# Editing a minibinder against an Aquipuribacter NUDIX hydrolase

Target, the NUDIX hydrolase (possibly a single domain of it): MTEAPRTSRWRVHGERSLYDSEWVSLHLVDVEHPDGHRYEHHALRQPVPAVGCLVVREQGAAGDPEVLLLHRHRVVTGRDGWEVPAGRLEPGEGVEAAAARETLEETGWLVDDVRHVSGFHPIGGVGDHRFEVCTAVPVERRGAHDPAEADEVRWWSRAGARELVATGQVPEGLSLVALLWWLAGL

Starting binder, 69 residues: GISEEELEALKEFAEKYVEEKGGDKPQAILDVENILENYAMKFDEEVSKELGKAIDEVIAYLREKYLNN

This is the structural model for those sequences.
């Protein structure tokens, strides 16, 4: 006997847009709670997933596995931080292909052995956006990183990455989850 | 690729950096690798790729010299 999946008895009666753009839309979803209460629930619609790429090399200069991160400023939050290479999928693009492409564009590193290992909704109570996580192995540096995407690209030891997380220097959720996944040994 | 003379200059720079840092040699080697990689980023793709190969040689040299157990 299979265990029944957790089900919601919510009903959806319709949906209307308050704002549309090619990047994100704000909608009102006409929902009915199982107790009969009916109201419009705010929803952010972001149909194109983003992927982050954990580029890890074995036994780097420090004798530990090392991860490739980039440092950048996020205008919306006003925060600086260390992030994994990441970006949105292009039309028709698979998650693993997007991870490799974004890594090359943002860091200048060609990667191989790209594997999709996890995915999640960053804020499922508010929006439907998907974040996907891949791992990859560096092959070679093919060029300069894009200075518009990052002010620094840097290899970090496992201990260094753990310290970045512990001190709040990885404020972006996709990068934080990816790094914690890796630091946990998964 | 880069000349032998250019490679030697990179080795001398990196050696001096690691010697001057004291203490934690593995971290100093990682730090200088990152410095050299960010320097290489200022060049076009072909030059940056060749510098990357030279950097790999420099780091291997440093590991042999300073991390030999």
């Amino acid at each position: 006997m299979t265990e029944a999946p957790r089900t919601s008895r919510w009903r959806v009666h319709g949906e209307r847009s308050l704002y549309d753009s090619e990047w994100v839309s704000l909608h009102l979803v006409d929902v009915e709670h199982p107790d009969g209460h009916r109201y419009e629930h705010h929803a952010l619609r972001q149909p194109v997933p983003a992927v982050g790429c954990l580029v890890v090399r074995e036994q780097g200069a420090a004798g530990d596995p090392e991860v490739l991160l980039l440092h950048r400023h996020r205008v919306v939050t006003g925060r600086d931080g260390w992030e994994v290479p990441a970006g949105r999928l292009e039309p028709g693009e698979g998650v693993e292909a997007a991870a490799a492409r974004e890594t090359l564009e943002e860091t200048g590193w060609l990667v191989d052995d790209v594997r999709h290992v996890s995915g999640f909704h960053p804020i499922g109570g508010v929006g439907d956006h998907r974040f996907e996580v891949c791992t990859a192995v560096p092959v070679e540096r093919r060029g300069a990183h894009d200075p518009a995407e990052a002010d620094e690209v840097r290899w970090w030891s496992r201990a260094g990455a753990r310290e970045l997380v512990a001190t709040g220097q990885v404020p972006e959720g996709l990068s934080l989850v990816a790094l914690l996944w890796w630091l946990a040994g998964l | 690729g880069i000349s032998e003379e250019e490679l030697e200059a990179l080795k001398e720079f990196a050696e001096k950096y690691v010697e001057e840092k004291g203490g934690d040699k593995p971290q100093a080697i990682l730090d200088v690798e990152n410095i050299l990689e960010n320097y290489a980023m200022k060049f076009d793709e072909e030059v940056s790729k060749e510098l990357g190969k030279a950097i790999d040689e420099v780091i291997a040299y440093l590991r042999e010299k300073y991390l030999n157990n």

The site consists of target strands carrying R57, E66, W109, R141 and V153 to S157, flanked by loops around A61 and G143. The binder meets it with helices 2 and 3. All structures and outcomes here are model predictions rather than experimental results.

Each step edits the current lead, the best binder so far, and is compared with it.

## Step 1: E33V/M41L

Q: In binder helix 2, E33 forms a salt bridge with target R57 near the like-charged E66, and M41 rests against target R141, H145 and V153. How does E33V/M41L change predicted affinity?

A: It falls sharply, and the starting binder remains the lead. No reliable binding pose emerges, and this step cannot separate the two edits.

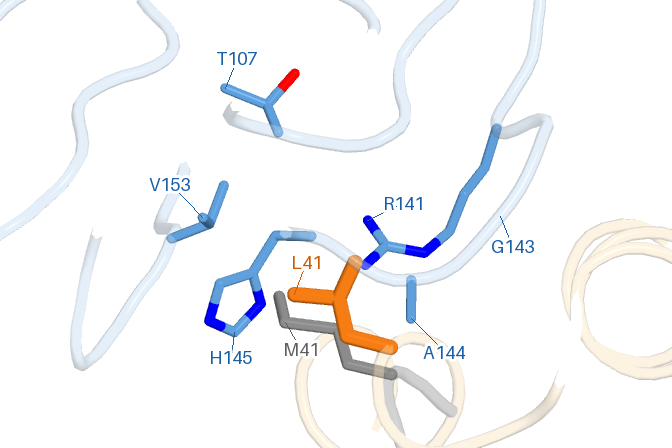
M41L, overlaid on the earlier pose, near target R141, H145 and V153, with the old side chain gray, the new one orange and target residues blue. Throughout, dashed lines are the polar contacts of just the one model drawn; the text follows the consensus of the predictions, so the two can differ.

## Step 2: E37R

Q: Binder E37, in helix 2, lies against target R141 and pairs with its charge. Does E37R favour or disfavour predicted binding?

A: It strongly disfavours it and is dropped. The model cannot place the variant confidently, probably because an attraction to R141 becomes a repulsion.

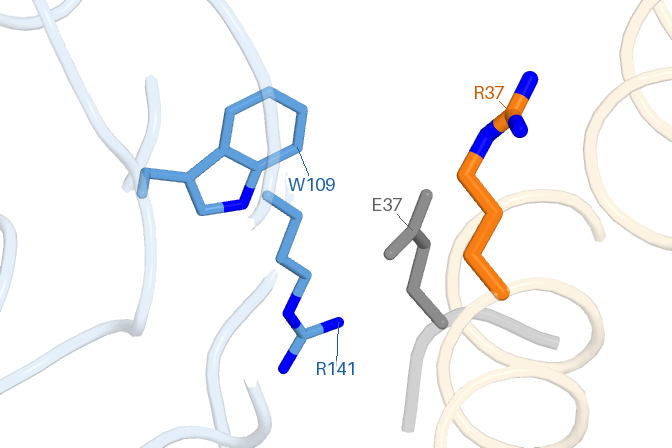
E37R beside target W109 and R141.

## Step 3: Q27E/S48A

Q: Binder Q27 in helix 2 grazes target R154, while S48 in helix 3 sits against target G143. Is Q27E/S48A predicted to be deleterious to binding?

A: No, it is advantageous, and this becomes the current lead. E27 hydrogen-bonds to target S157, while A48 has no consistent contact. Binder L30 also gains packing against target W156, and binder D56 a salt bridge with target R141. These additions may explain the gain, but neither edit can be credited alone.

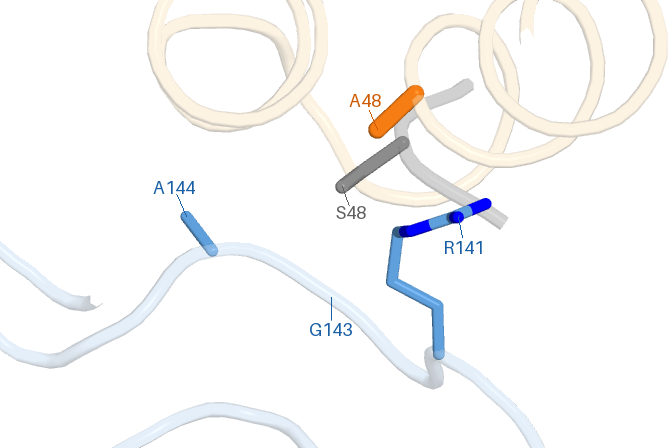
S48A near target R141, G143 and A144.

## Step 4: M41H

Q: Binder M41 now lies against the target loop at G143 and A144. Is this binder improved by M41H?

A: It appears not; predicted binding worsens, and M41 stays. H41 contacts target A144 and H145, hydrogen-bonding to the latter's side chain and backbone, and binder A48 meets target G143. The polar ring may fit less well than flexible, nonpolar methionine despite those bonds.

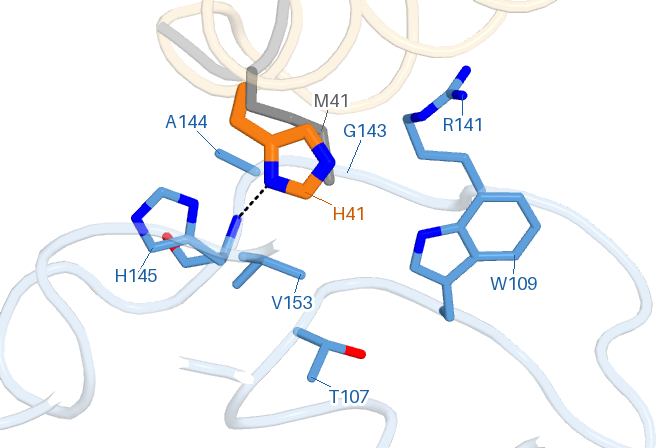
M41H among target R141, G143, A144 and H145.

## Step 5: P26A

Q: Binder P26, in helix 2, has no persistent target contact in the current lead. Does the P26A variant lose predicted affinity?

A: No, it gains affinity and takes the lead. A26 also makes no lasting contact, and binder M41 loses its packing against target A144, so contacts do not explain the gain. Alanine may simply suit the helix better.

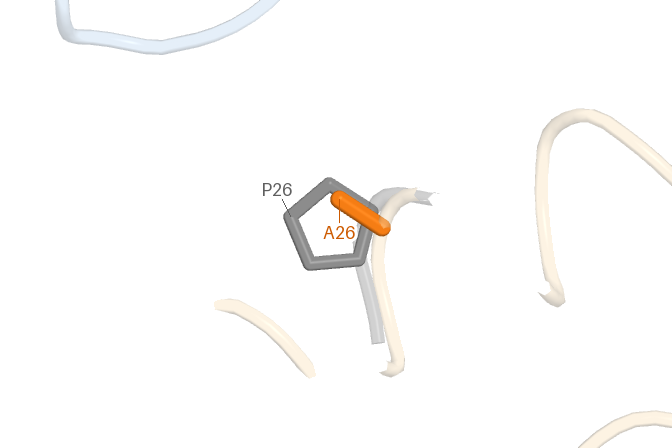
P26A, with no target residue close enough to draw.

## Step 6: N34Y/E37Q

Q: Binder N34, in helix 2, lies against target R154 and W155 and hydrogen-bonds to the W155 backbone; E37 pairs with target R141. Does N34Y/E37Q improve or worsen predicted binding?

A: It worsens it greatly, leaving no dependable pose, and is discarded. Tyrosine may crowd the strand and glutamine lacks the charge for a salt bridge, so either could be responsible.

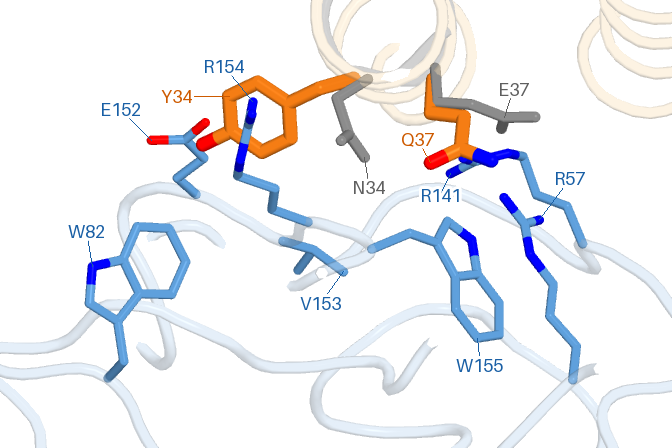
N34Y/E37Q, overlaid on the earlier pose, near target R141, R154 and W155.

## Step 7: E37V

Q: Binder E37 still holds its salt bridge with target R141. What happens to predicted affinity with E37V?

A: It falls steeply, and E37 stays. The pose becomes uncertain. Valine brings no opposing charge, which suggests that losing the acid is costly in itself.

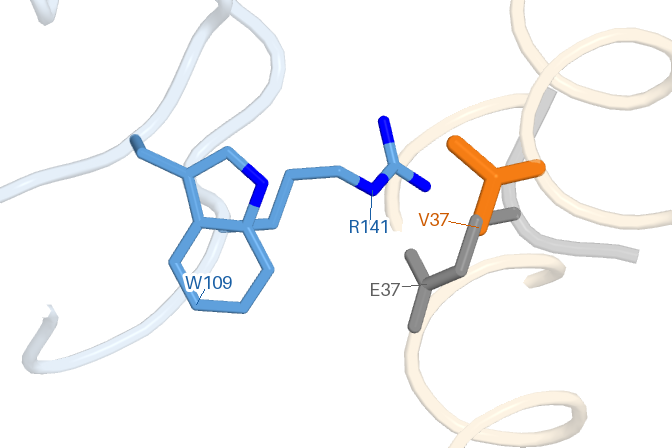
E37V beside target W109 and R141.

## Step 8: M41E

Q: In the current lead, binder M41 leans on target R141. Does M41E favour or disfavour binding in the model?

A: It disfavours it and is not kept. E41 forms a salt bridge with target R141, hydrogen-bonds to H145 and touches A144. However, binder E37 stops packing against target R141, and binder N38 loses its hydrogen bond to the target V153 backbone. Again a polar replacement seems a poorer fit, here perhaps disturbing its neighbours.

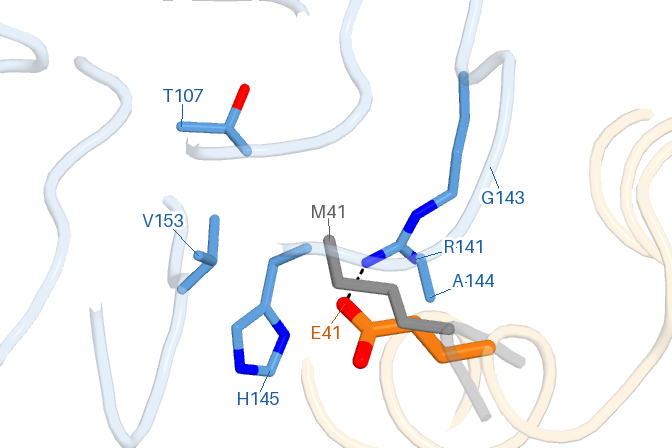
M41E among target R141, A144 and H145.

## Step 9: D31F/N69Q

Q: Binder D31, in helix 2, forms a salt bridge with target R154, while the terminal N69 has no stable contact. Is D31F/N69Q expected to harm binding?

A: Yes, and the lead is unchanged. F31 finds no regular partner, although Q69 touches target G60 and binder R63 hydrogen-bonds to the target Q59 backbone. The lost salt bridge is a plausible cause, but D31F is not tested alone.

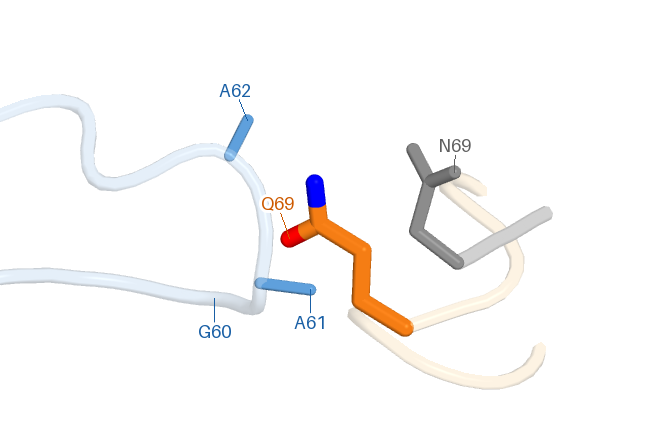
N69Q near target G60, A61 and A62.

## Step 10: E37Y

Q: Binder E37 contacts target R141 through both packing and charge. Is this binder improved by E37Y?

A: It appears not; predicted binding is far worse, and the edit is rejected. No convincing pose is found. An aromatic ring can stack against arginine, but apparently cannot replace the negative charge here.

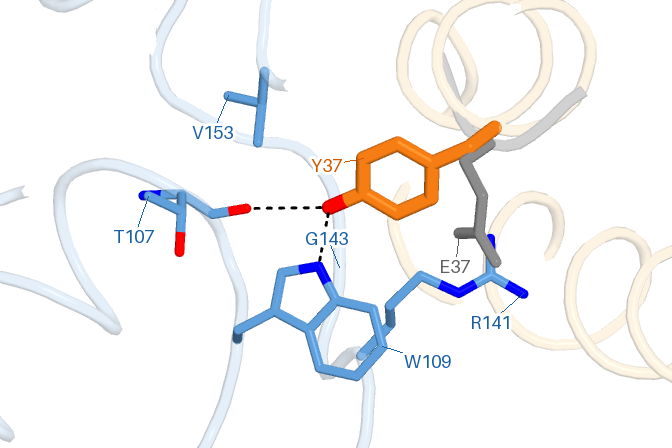
E37Y near target W109, R141 and V153.

## Step 11: R63E

Q: Binder R63, in helix 3, only brushes target Q59. Does the R63E variant lose predicted affinity?

A: Yes, a great deal, so R63 stays. E63 just reaches target G60, and binder M41 regains target A144. These small shifts hardly explain the loss; repulsion from nearby target E66 may contribute.

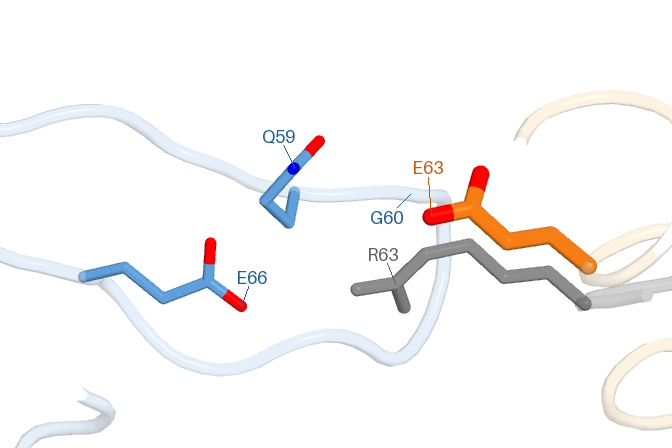
R63E near target Q59, G60 and E66.

## Step 12: N34Q

Q: Binder N34 nestles against target R154 and W155, bonding to the W155 backbone. Does N34Q improve or worsen modelled binding?

A: It worsens it severely, with no trustworthy pose, and is dropped. Glutamine keeps the amide but is one carbon longer, so the backbone hydrogen bond probably depends on asparagine's shorter reach.

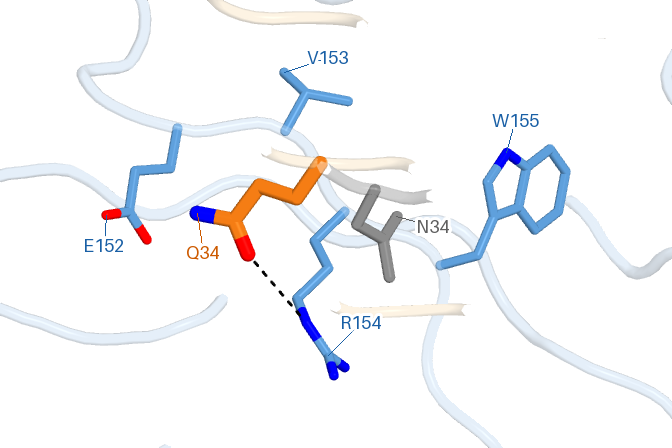
N34Q beside target V153, R154 and W155.

## Step 13: E45P/I59A

Q: In binder helix 3, E45 touches target R142 and forms a salt bridge with it, while I59 has no sustained target contact. How does E45P/I59A change predicted affinity?

A: It rises, giving a new lead. P45 still rests on target R142, without the salt bridge, and A59 remains out of steady contact. Binder E37 gains a salt bridge with target R57, and binder R63 a hydrogen bond to target Q59. Proline often suits the start of a helix, and the binder may settle differently, but the edits' contributions are unresolved.

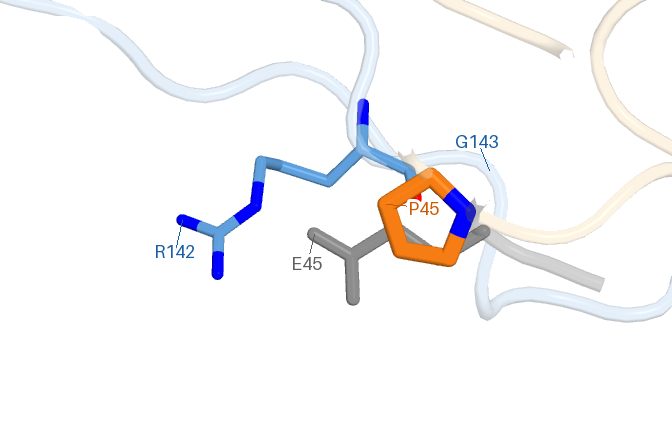
E45P beside target R142 and G143.

## Step 14: L30I/R63H

Q: Binder L30, in helix 2, lies across target E66, W155, W156 and S157. Binder R63 touches and hydrogen-bonds to target Q59 and pairs with target E66. Does L30I/R63H favour or disfavour predicted binding?

A: It disfavours it, and neither edit is kept. I30 retains only target E66, and H63 contacts only target G60, though binder E37 picks up target W109. Isoleucine's different branching or histidine's shorter, largely neutral side chain could each account for the loss.

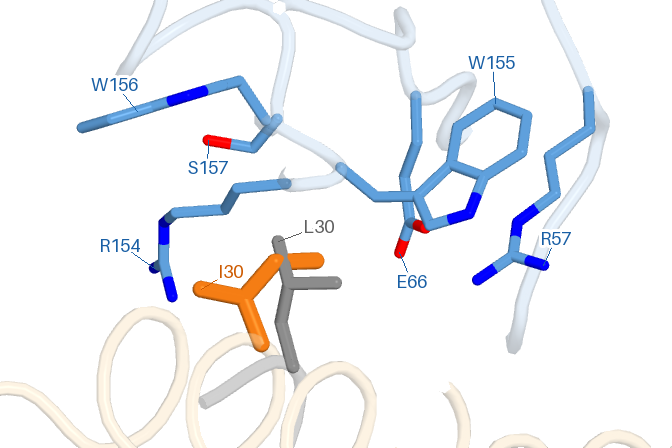
L30I near target E66, W155, W156 and S157.

## Step 15: K42E

Q: Binder K42, in helix 2, makes no consistent target contact. Is K42E predicted to be deleterious?

A: Yes, so K42 stays. E42 has no regular partner either, leaving the result unexplained by contacts. Extra negative charge on an already acidic binder is one possibility.

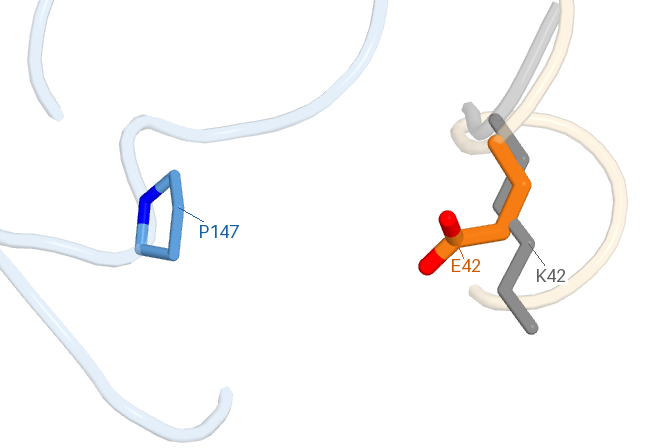
K42E near target P147.

## Step 16: E33V

Q: Binder E33 still pairs with target R57 while sitting close to the acidic target E66. Is this binder improved by E33V alone?

A: It appears so; predicted binding strengthens, and this becomes the current lead. Binder V33 and I29 both meet target A61, and binder E37 packs against target W109. Binder R63 trades target Q59 and E66 for a hydrogen bond to the target G60 backbone.

Nonpolar packing and relief of repulsion probably outweigh the lost salt bridge, especially as binder E37 now also pairs with target R57. The loss in step 1 may therefore reflect M41L or the earlier background sequence.

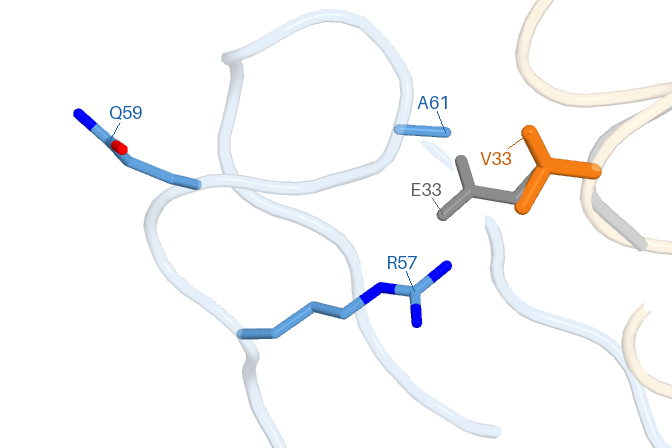
E33V near target R57, Q59 and A61.

## Step 17: E50A/N69Q

Q: Binder E50, in helix 3, has no lasting target contact, and N69 skims target A62. Does the E50A/N69Q variant lose predicted affinity?

A: No, it is roughly preserved, and the lead stands. A50 makes no steady contact, Q69 hydrogen-bonds to the target A62 backbone, and binder K49 gains a salt bridge with target E140. These peripheral bonds seem to add little.

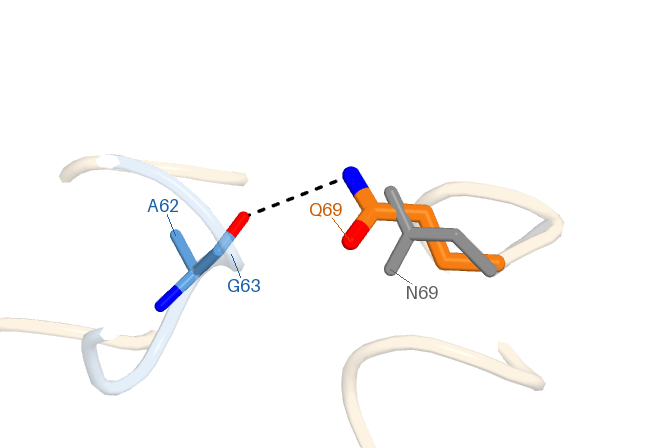
N69Q near target A62 and G63.

## The final design

The best binder, from step 16, carries P26A/Q27E/E33V/E45P/S48A/I59A. It is predicted to bind far better than the starting design, with a confidently modelled interface.

Final sequence: GISEEELEALKEFAEKYVEEKGGDKAEAILDVVNILENYAMKFDPEVAKELGKAIDEVAAYLREKYLNN

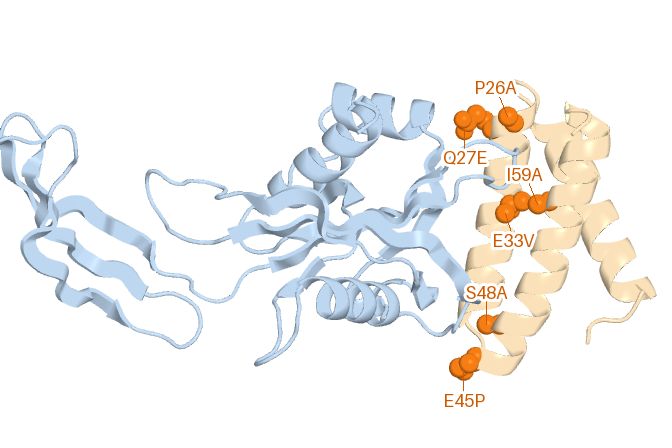
The final complex, with the target pale blue, the binder pale orange and side chains that differ from the start as orange spheres.

## What this target wants

The predictions favour an interface built on binder helix 2. Position 37 needs glutamate facing target R141 and R57, and position 34 needs the short amide of asparagine against the target W155 backbone. Every replacement tried at either position loses a confident pose.

Around these, the predictions favour methionine at 41 and valine at 33, near target A61. Paired edits give weaker support to leucine at 30, aspartate at 31 facing target R154, and glutamate at 27 facing target S157. In helix 3, arginine at 63 is preferred beside the target G60 loop.

The changes to avoid are removing the acid at 37, enlarging 34, placing histidine or glutamate at 41, and reversing the charge at 42 or 63. New polar bonds do not guarantee better predicted binding, and positions without steady contact, such as 26, can still matter.